Scientist: A tryptophan on a target helix sits in the middle of this site, ringed by side chains from our minibinder. The target is a DJ-1/PfpI domain-containing protein from Actinomycetes.

Its sequence is MSLTGRTIAVLAGEGYQELELWYPVLRAREAGADVAVVTSAPSGVDSHLGYPLIPVGQDTEPSRFDAVVVAGTVTGVPALSDAQTALLRAAEADAKPIYTIGTAGEIAAAGARRFASADALPELMRALVSDLSQ

The binder starts as MSDIEKVKEYLKNPENRKIAREALEELERFDETGDVEAFKRFLKLLFIMAKQGGFNPLVGDKVFFFLNQ

Predicted structure:
């Protein structure tokens, strides 16, 4: 379906799991969303395979996002920066959808929908599209 | 030169278009089958293209938009 007119924040830390990050980014943009990637280090982070993720200077004001997706890492719970935490807490406060993949599921976030691994990424995207289309 | 213009410049070379078509095939294979190894191959090709073309991988999906122009 369509995410046209929607704005999605996708959060990643150092050592991010590349599938858990890149699939939501690419599929949400394909569906028409404006996707802002927010990394724990402002200059960017690398995946565990060394795939650089360098933000493109987008507006990260927490109120602009309709949903937040949090990618996991290979080795443990992502360590969120203050800026990433603010985005997550604003989404909680506004009852906006939050989706976690993999190890990100250990992050405390009220109402978050958890998806266990890369196998569940298509289900995550269907849920995101369904949640924001209504 | 913007990342979008770098993508367009990259695709002027037929060998680079071949890499782009291979990447698109792997992405479509993942979309059709859920084969995560196809998506891993897609990402590897995306980053090869981004490095070769000097563009940020975050705009790299525009490769596929312009491939069919």
């Amino acid at each position: 379906m369509s995410l046209t007119g929607r704005t999605i924040a996708v959060l990643a830390g150092e050592g991010y799991q590349e599938l858990e990050l890149w699939y939501p980014v690419l599929r949400a943009r394909e569906a028409g969303a404006d996707v802002a990637v927010v990394t724990s280090a402002p200059s960017g982070v690398d995946s565990h395979l060394g795939y650089p993720l360098i933000p493109v200077g987008q507006d990260t004001e927490p109120s602009r996002f309709d949903a937040v997706v949090v990618a996991g890492t290979v080795t443990g719970v992502p360590a969120l920066s203050d800026a990433q935490t603010a985005l997550l807490r604003a989404a909680e406060a506004d009852a906006k959808p939050i989706y976690t993949i993999g190890t990100a599921g250990e992050i405390a976030a009220a109402g978050a929908r958890r998806f266990a691994s890369a196998d569940a990424l298509p289900e995550l995207m269907r849920a995101l599209v369904s949640d924001l289309s209504q | 030169m913007s990342d979008i213009e770098k993508v367009k410049e990259y695709l002027k070379n037929p060998e680079n278009r071949k890499i782009a078509r291979e990447a698109l095939e792997e992405l479509e294979r993942f979309d059709e089958t859920g084969d995560v190894e196809a998506f891993k191959r897609f990402l590897k090709l995306l980053f090869i293209m981004a490095k070769q073309g000097g563009f940020n991988p975050l705009v790299g999906d525009k490769v596929f938009f312009f491939l069919n122009q």

Colleague: That tryptophan is W22. Every structure and binding effect we discuss is computed, so however believable, none is a measurement.

Scientist: Take binder mutation L58K, in helix 4. The leucine touches target W22, V37, L53 and V56.

Colleague: Predicted affinity decreases. Lysine keeps the backbone hydrogen bond to target R29 and adds one to the backbone of target V35, but leaves the greasy patch. Losing that burial and bringing a positive charge near R29 probably both hurt.

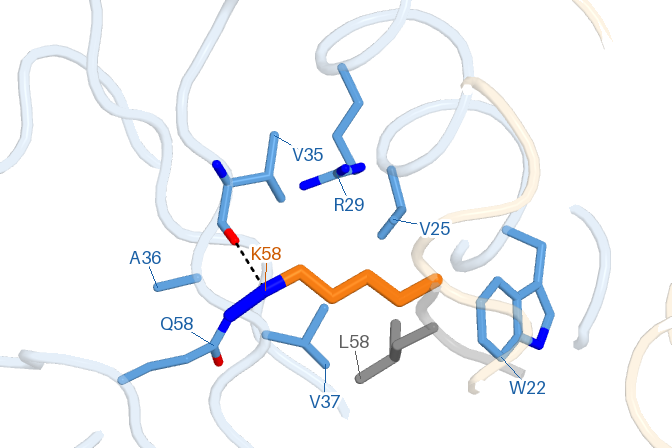
Binder mutation L58K near target W22, R29 and V37, with the old side chain gray, the new one orange and target residues blue. Each close-up shows one of several predicted models, with close polar atoms joined by dashes; the text goes by what most predictions agree on, which may be fewer bonds.

Scientist: What about L43F with P57M? L43, in helix 3, meets target E18, L19 and W22, while P57, in helix 4, rests against W22.

Colleague: The pair lowers predicted affinity. Methionine still reaches W22, phenylalanine trades L19 for target Y51, and binder F47 loses W22. The extra bulk may disturb the fit, though either mutation could be responsible.

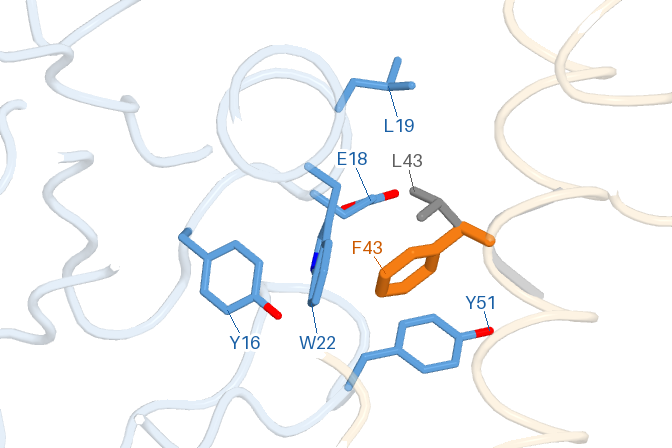
L43F beside target E18, L19, W22 and Y51.

Scientist: Suppose we combine F30A and V36G. F30, in helix 2, contacts target Y23, and V36, in helix 3, contacts target A118.

Colleague: Predicted affinity decreases sharply, and the binder has no reliable placement. Both mutations remove nonpolar surface, and glycine may also loosen the helix.

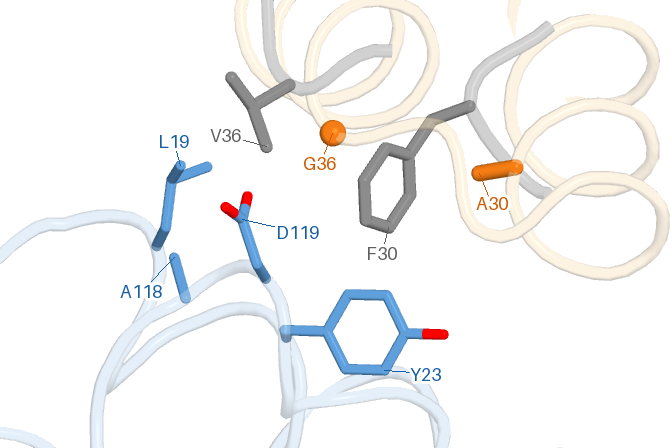
F30A and V36G with target L19, Y23 and A118.

Scientist: And F30W with V36S, replacing those same partners of Y23 and A118?

Colleague: This candidate also decreases predicted affinity. Tryptophan reaches target L19 and Y23, but serine makes no lasting contact, and binder F39 and K40 lose Y23 and L19, respectively. Crowding by the larger ring or loss of the valine could explain it.

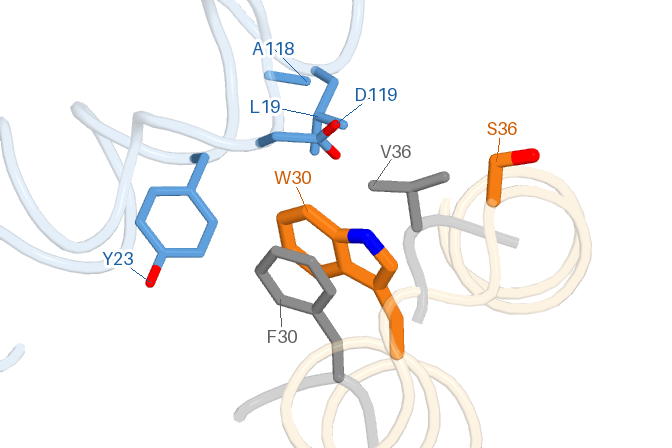
F30W and V36S with target L19, Y23 and A118.

Scientist: F39, in helix 3, lies against target L19, W22 and Y23. What does F39S do?

Colleague: Predicted affinity is about unchanged, so the starting design remains the current lead. Serine keeps only L19, while binder F30 picks up target L121 and binder L43 picks up Y51. Those shifts may compensate, and the ring seems dispensable.

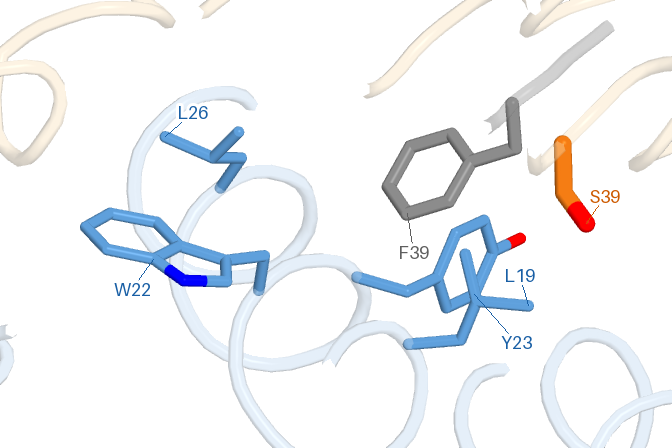
F39S near target L19, W22 and Y23.

Scientist: Now D61K, in helix 4, where the aspartate forms a salt bridge with target R29.

Colleague: There is a decrease in predicted affinity. Lysine hydrogen-bonds to the backbone of R29 and touches target E30, which apparently cannot replace the pairing of opposite charges.

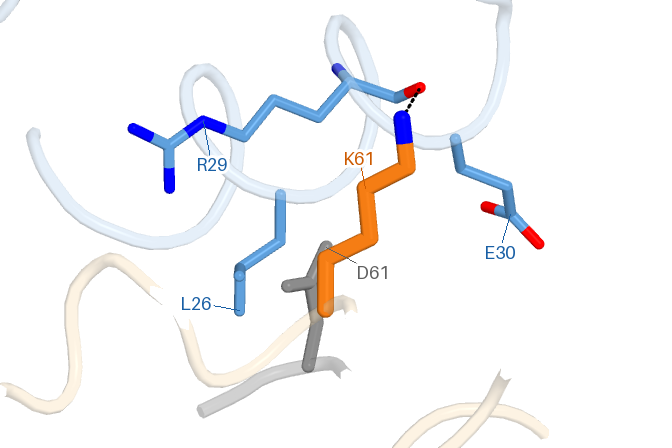
D61K beside target L26, R29 and E30.

Scientist: How does L43M fare, given the leucine's contacts with target E18, L19 and W22?

Colleague: Predicted affinity falls. Like phenylalanine, methionine gives up L19 and reaches Y51. Leucine's compact, branched shape may suit this spot better than a longer side chain.

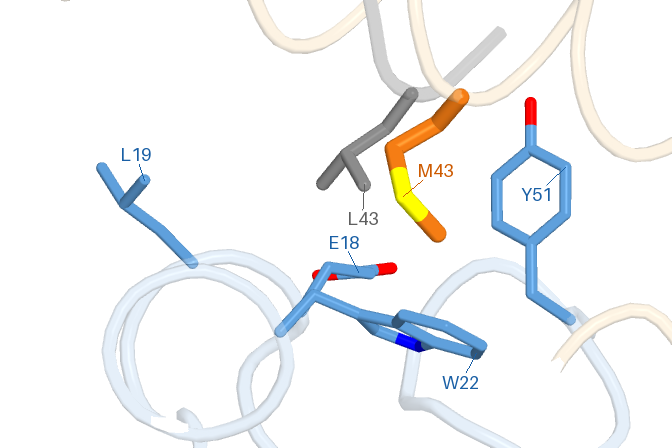
L43M among target E18, L19, W22 and Y51.

Scientist: What happens with P57I, at the proline against target W22?

Colleague: Predicted affinity decreases greatly, and the complex becomes too uncertain to read contacts from. Proline probably fixes the backbone where the loop enters helix 4, a job isoleucine and methionine would do less well.

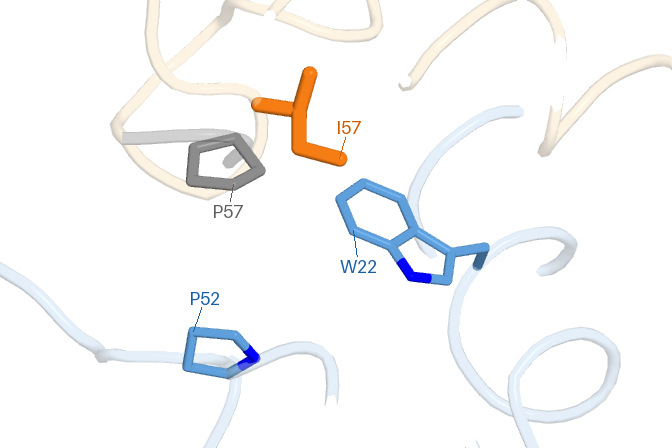
P57I near target W22 and P52.

Scientist: Consider L46Y with F47Y, both in helix 3. L46 touches target W22, and F47 touches target W22, Y51 and P52.

Colleague: Predicted affinity increases greatly, making this candidate the current lead. Y46 spans W22 and target L26. Y47 keeps the old contacts and adds hydrogen bonds to W22 and the backbone of P52. Broader packing or the new bonds could be the cause, and this pair alone cannot say which.

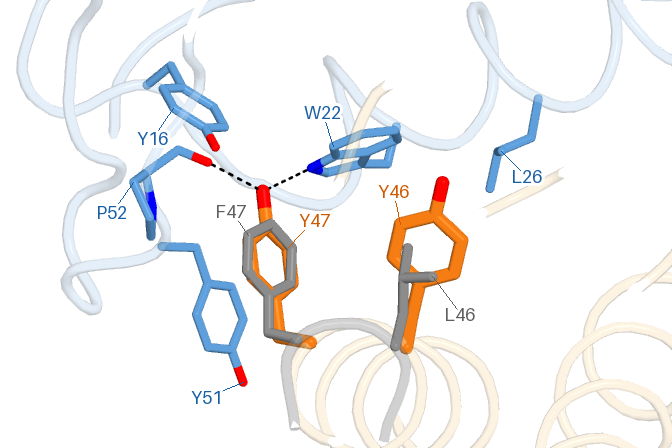
L46Y and F47Y around target W22, L26, Y51 and P52.

Scientist: With those tyrosines in place, what about F66R? That helix 4 phenylalanine has no persistent contact with the target.

Colleague: It brings a large decrease in predicted affinity. Arginine has no persistent contact either, and binder L58 loses target P55 while binder F65 gains target L26. The contacts don't explain so large an effect, but F66 may support the binder's own fold.

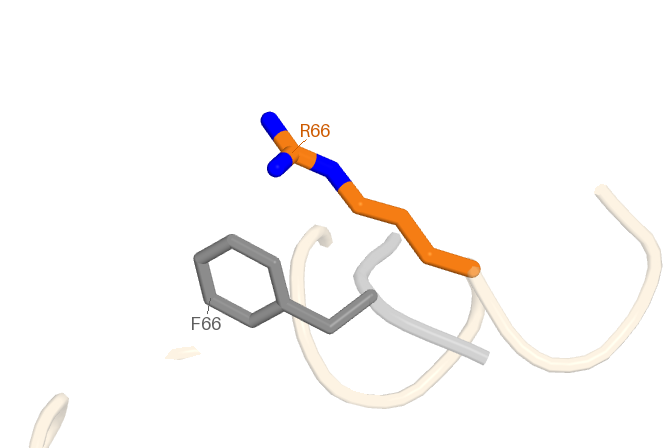
F66R, with no target residue close enough to be drawn.

Scientist: Then Y46F with N56K? Y46 covers target W22 and L26, and N56, in the loop, hydrogen-bonds to the backbone of target I54.

Colleague: Predicted affinity drops steeply, and no dependable binding arrangement emerges. The missing hydroxyl or the loss of asparagine's hydrogen bond might be to blame, but we cannot separate them.

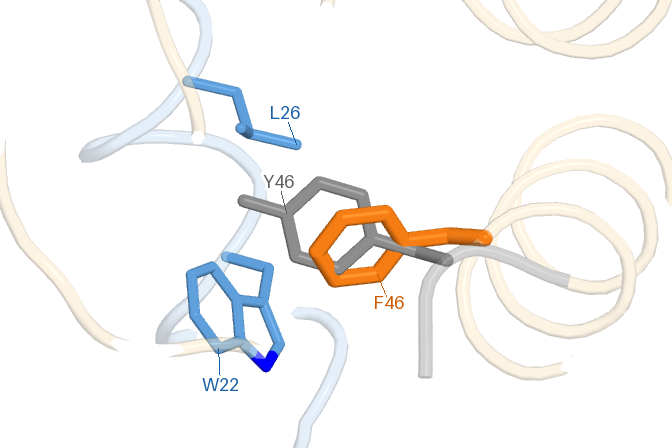
Y46F beside target W22 and L26.

Scientist: How about L43M with N56F? In the current lead, L43 touches target E18 and W22, and N56 has its bond to I54.

Colleague: Together they decrease predicted affinity. Methionine retains only W22. Phenylalanine leans on target I54 and V56 without the hydrogen bond, and binder L58 loses L53 and P55. L43M was already unfavorable alone, so the share due to N56F is unclear.

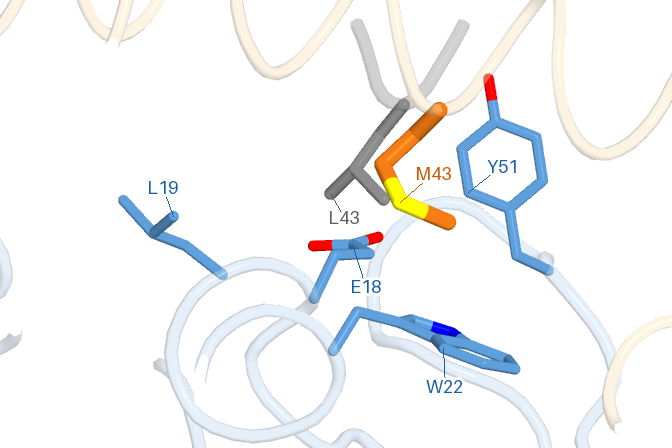
L43M with target E18, L19, W22 and Y51.

Scientist: What if we revert one tyrosine with Y47F? It touches target W22, Y51 and P52, hydrogen-bonding to W22 and the P52 backbone.

Colleague: Predicted affinity increases, and this becomes the current lead. The ring keeps its neighbors without the hydrogen bonds, which perhaps never repaid the cost of taking a hydroxyl out of water. Only L46Y now differs from the start, so it earns the credit for the earlier gain.

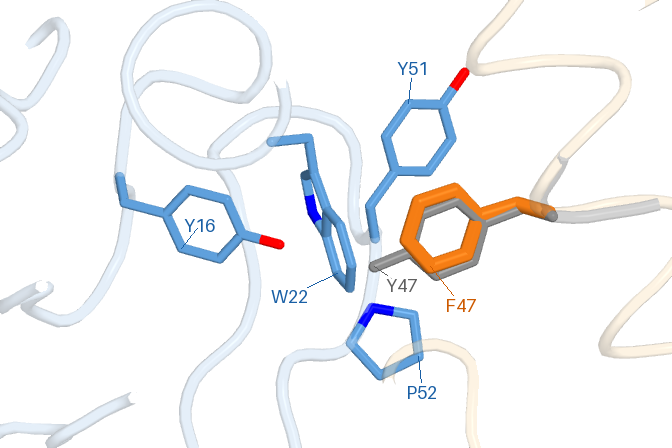
Y47F beside target W22, Y51 and P52.

Scientist: From there, F39L? The phenylalanine now contacts target L19 and Y23.

Colleague: Predicted affinity increases again, so the current lead carries F39L with L46Y. Leucine touches the same residues, so the contacts give no explanation. It may fit more comfortably than the ring while keeping nonpolar surface that serine lacks.

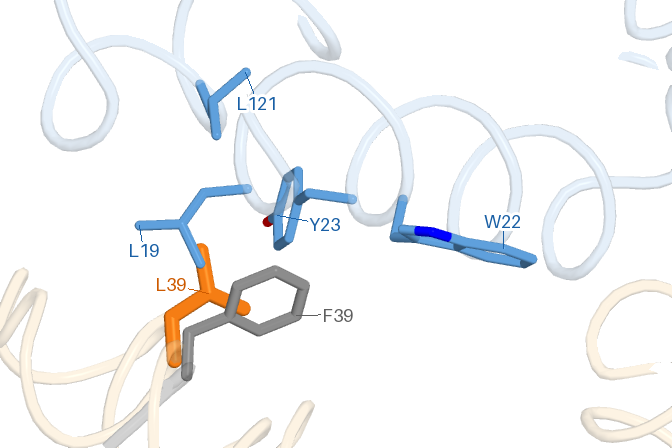
F39L near target L19, W22 and Y23.

Scientist: And L39E, replacing that leucine against L19 and Y23?

Colleague: The decrease in predicted affinity is large. Glutamate holds L19 but loses Y23. Since small, neutral serine was tolerated earlier, the likely problem is a charge in nonpolar surroundings.

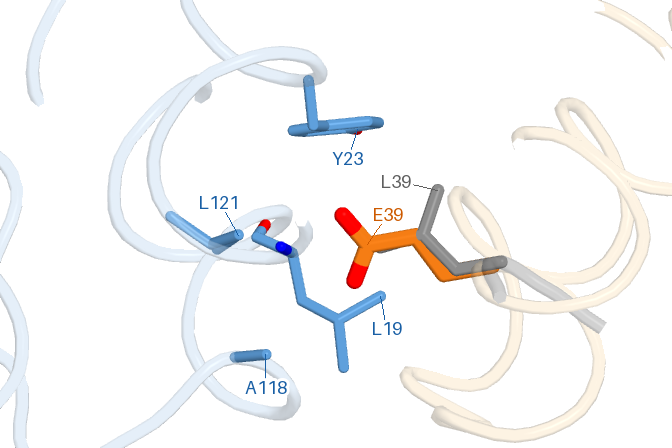
L39E near target L19, Y23 and L121.

Scientist: Take D31S with F47Y. D31, in helix 2, hydrogen-bonds to target Y23 and forms a salt bridge with target R27. F47 sits against target W22, Y51 and P52.

Colleague: This combination decreases predicted affinity. Serine keeps the Y23 bond but loses the salt bridge, and binder L27 loses target R27. Tyrosine hydrogen-bonds to target Y16, W22 and the P52 backbone. It already trailed phenylalanine, so the salt bridge's importance is plausible but unproven.

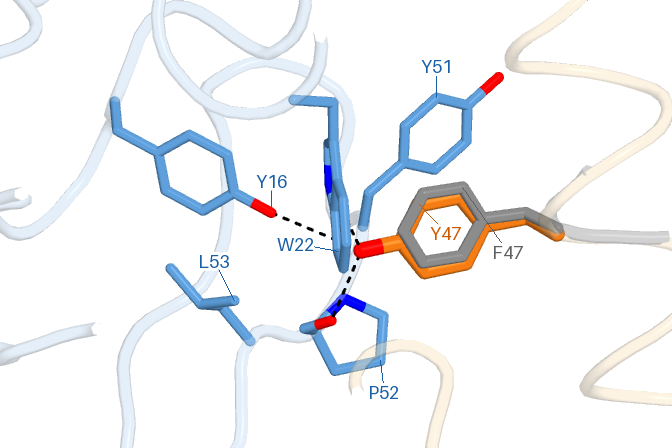
F47Y among target Y16, W22, Y51 and P52.

Scientist: What does L58M do? The leucine touches target W22, V37, L53 and P55, and its backbone bonds to R29.

Colleague: Predicted affinity holds roughly level, and the current lead stands. Methionine keeps all of that except P55. Unlike lysine it is nonpolar, which seems to be what this patch needs.

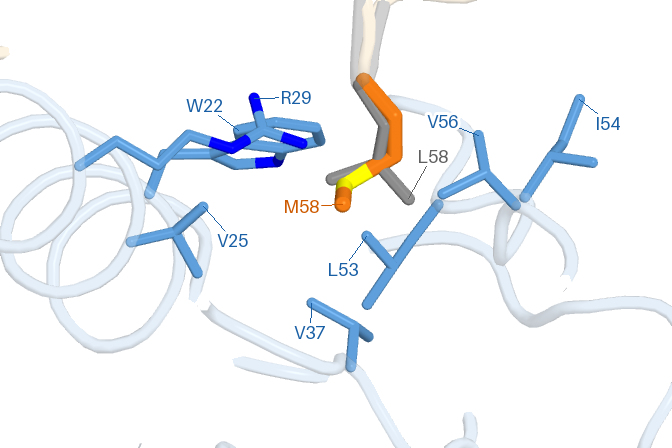
L58M among target W22, R29, V37 and L53.

Scientist: Which design comes out best overall?

Colleague: The one with F39L and L46Y, whose predicted affinity is far above the start's and whose modelled interface is confident.

Its sequence is MSDIEKVKEYLKNPENRKIAREALEELERFDETGDVEALKRFLKLYFIMAKQGGFNPLVGDKVFFFLNQ

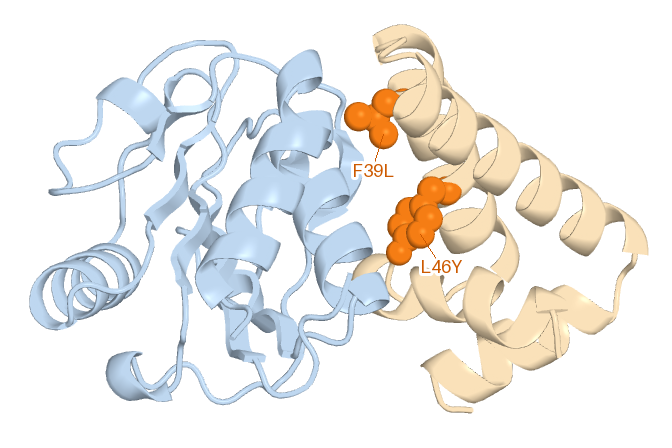
The final complex, with the target pale blue, the binder pale orange and side chains that differ from the start as orange spheres.

Scientist: So what does this target want from a binder?

Colleague: The predictions favor a largely nonpolar collar around target W22. On the binder, that means leucine at 43, tyrosine at 46 reaching to target L26, phenylalanine at 47, proline at 57, and leucine or methionine at 58. Beside it, leucine at 39 suits target L19 and Y23.

At the edges, they favor aspartate at 61 opposite target R29. Binder D31 against target R27, N56 against the target backbone, and F30 and V36 against target Y23 and A118 look worth keeping, though each was changed only alongside another mutation.

They disfavor glutamate at 39, lysine at 58 or 61, longer side chains at 43, isoleucine at 57 and arginine at 66, even though that position lies outside the interface. They also prefer 47 without a hydroxyl, despite the hydrogen bonds it would add.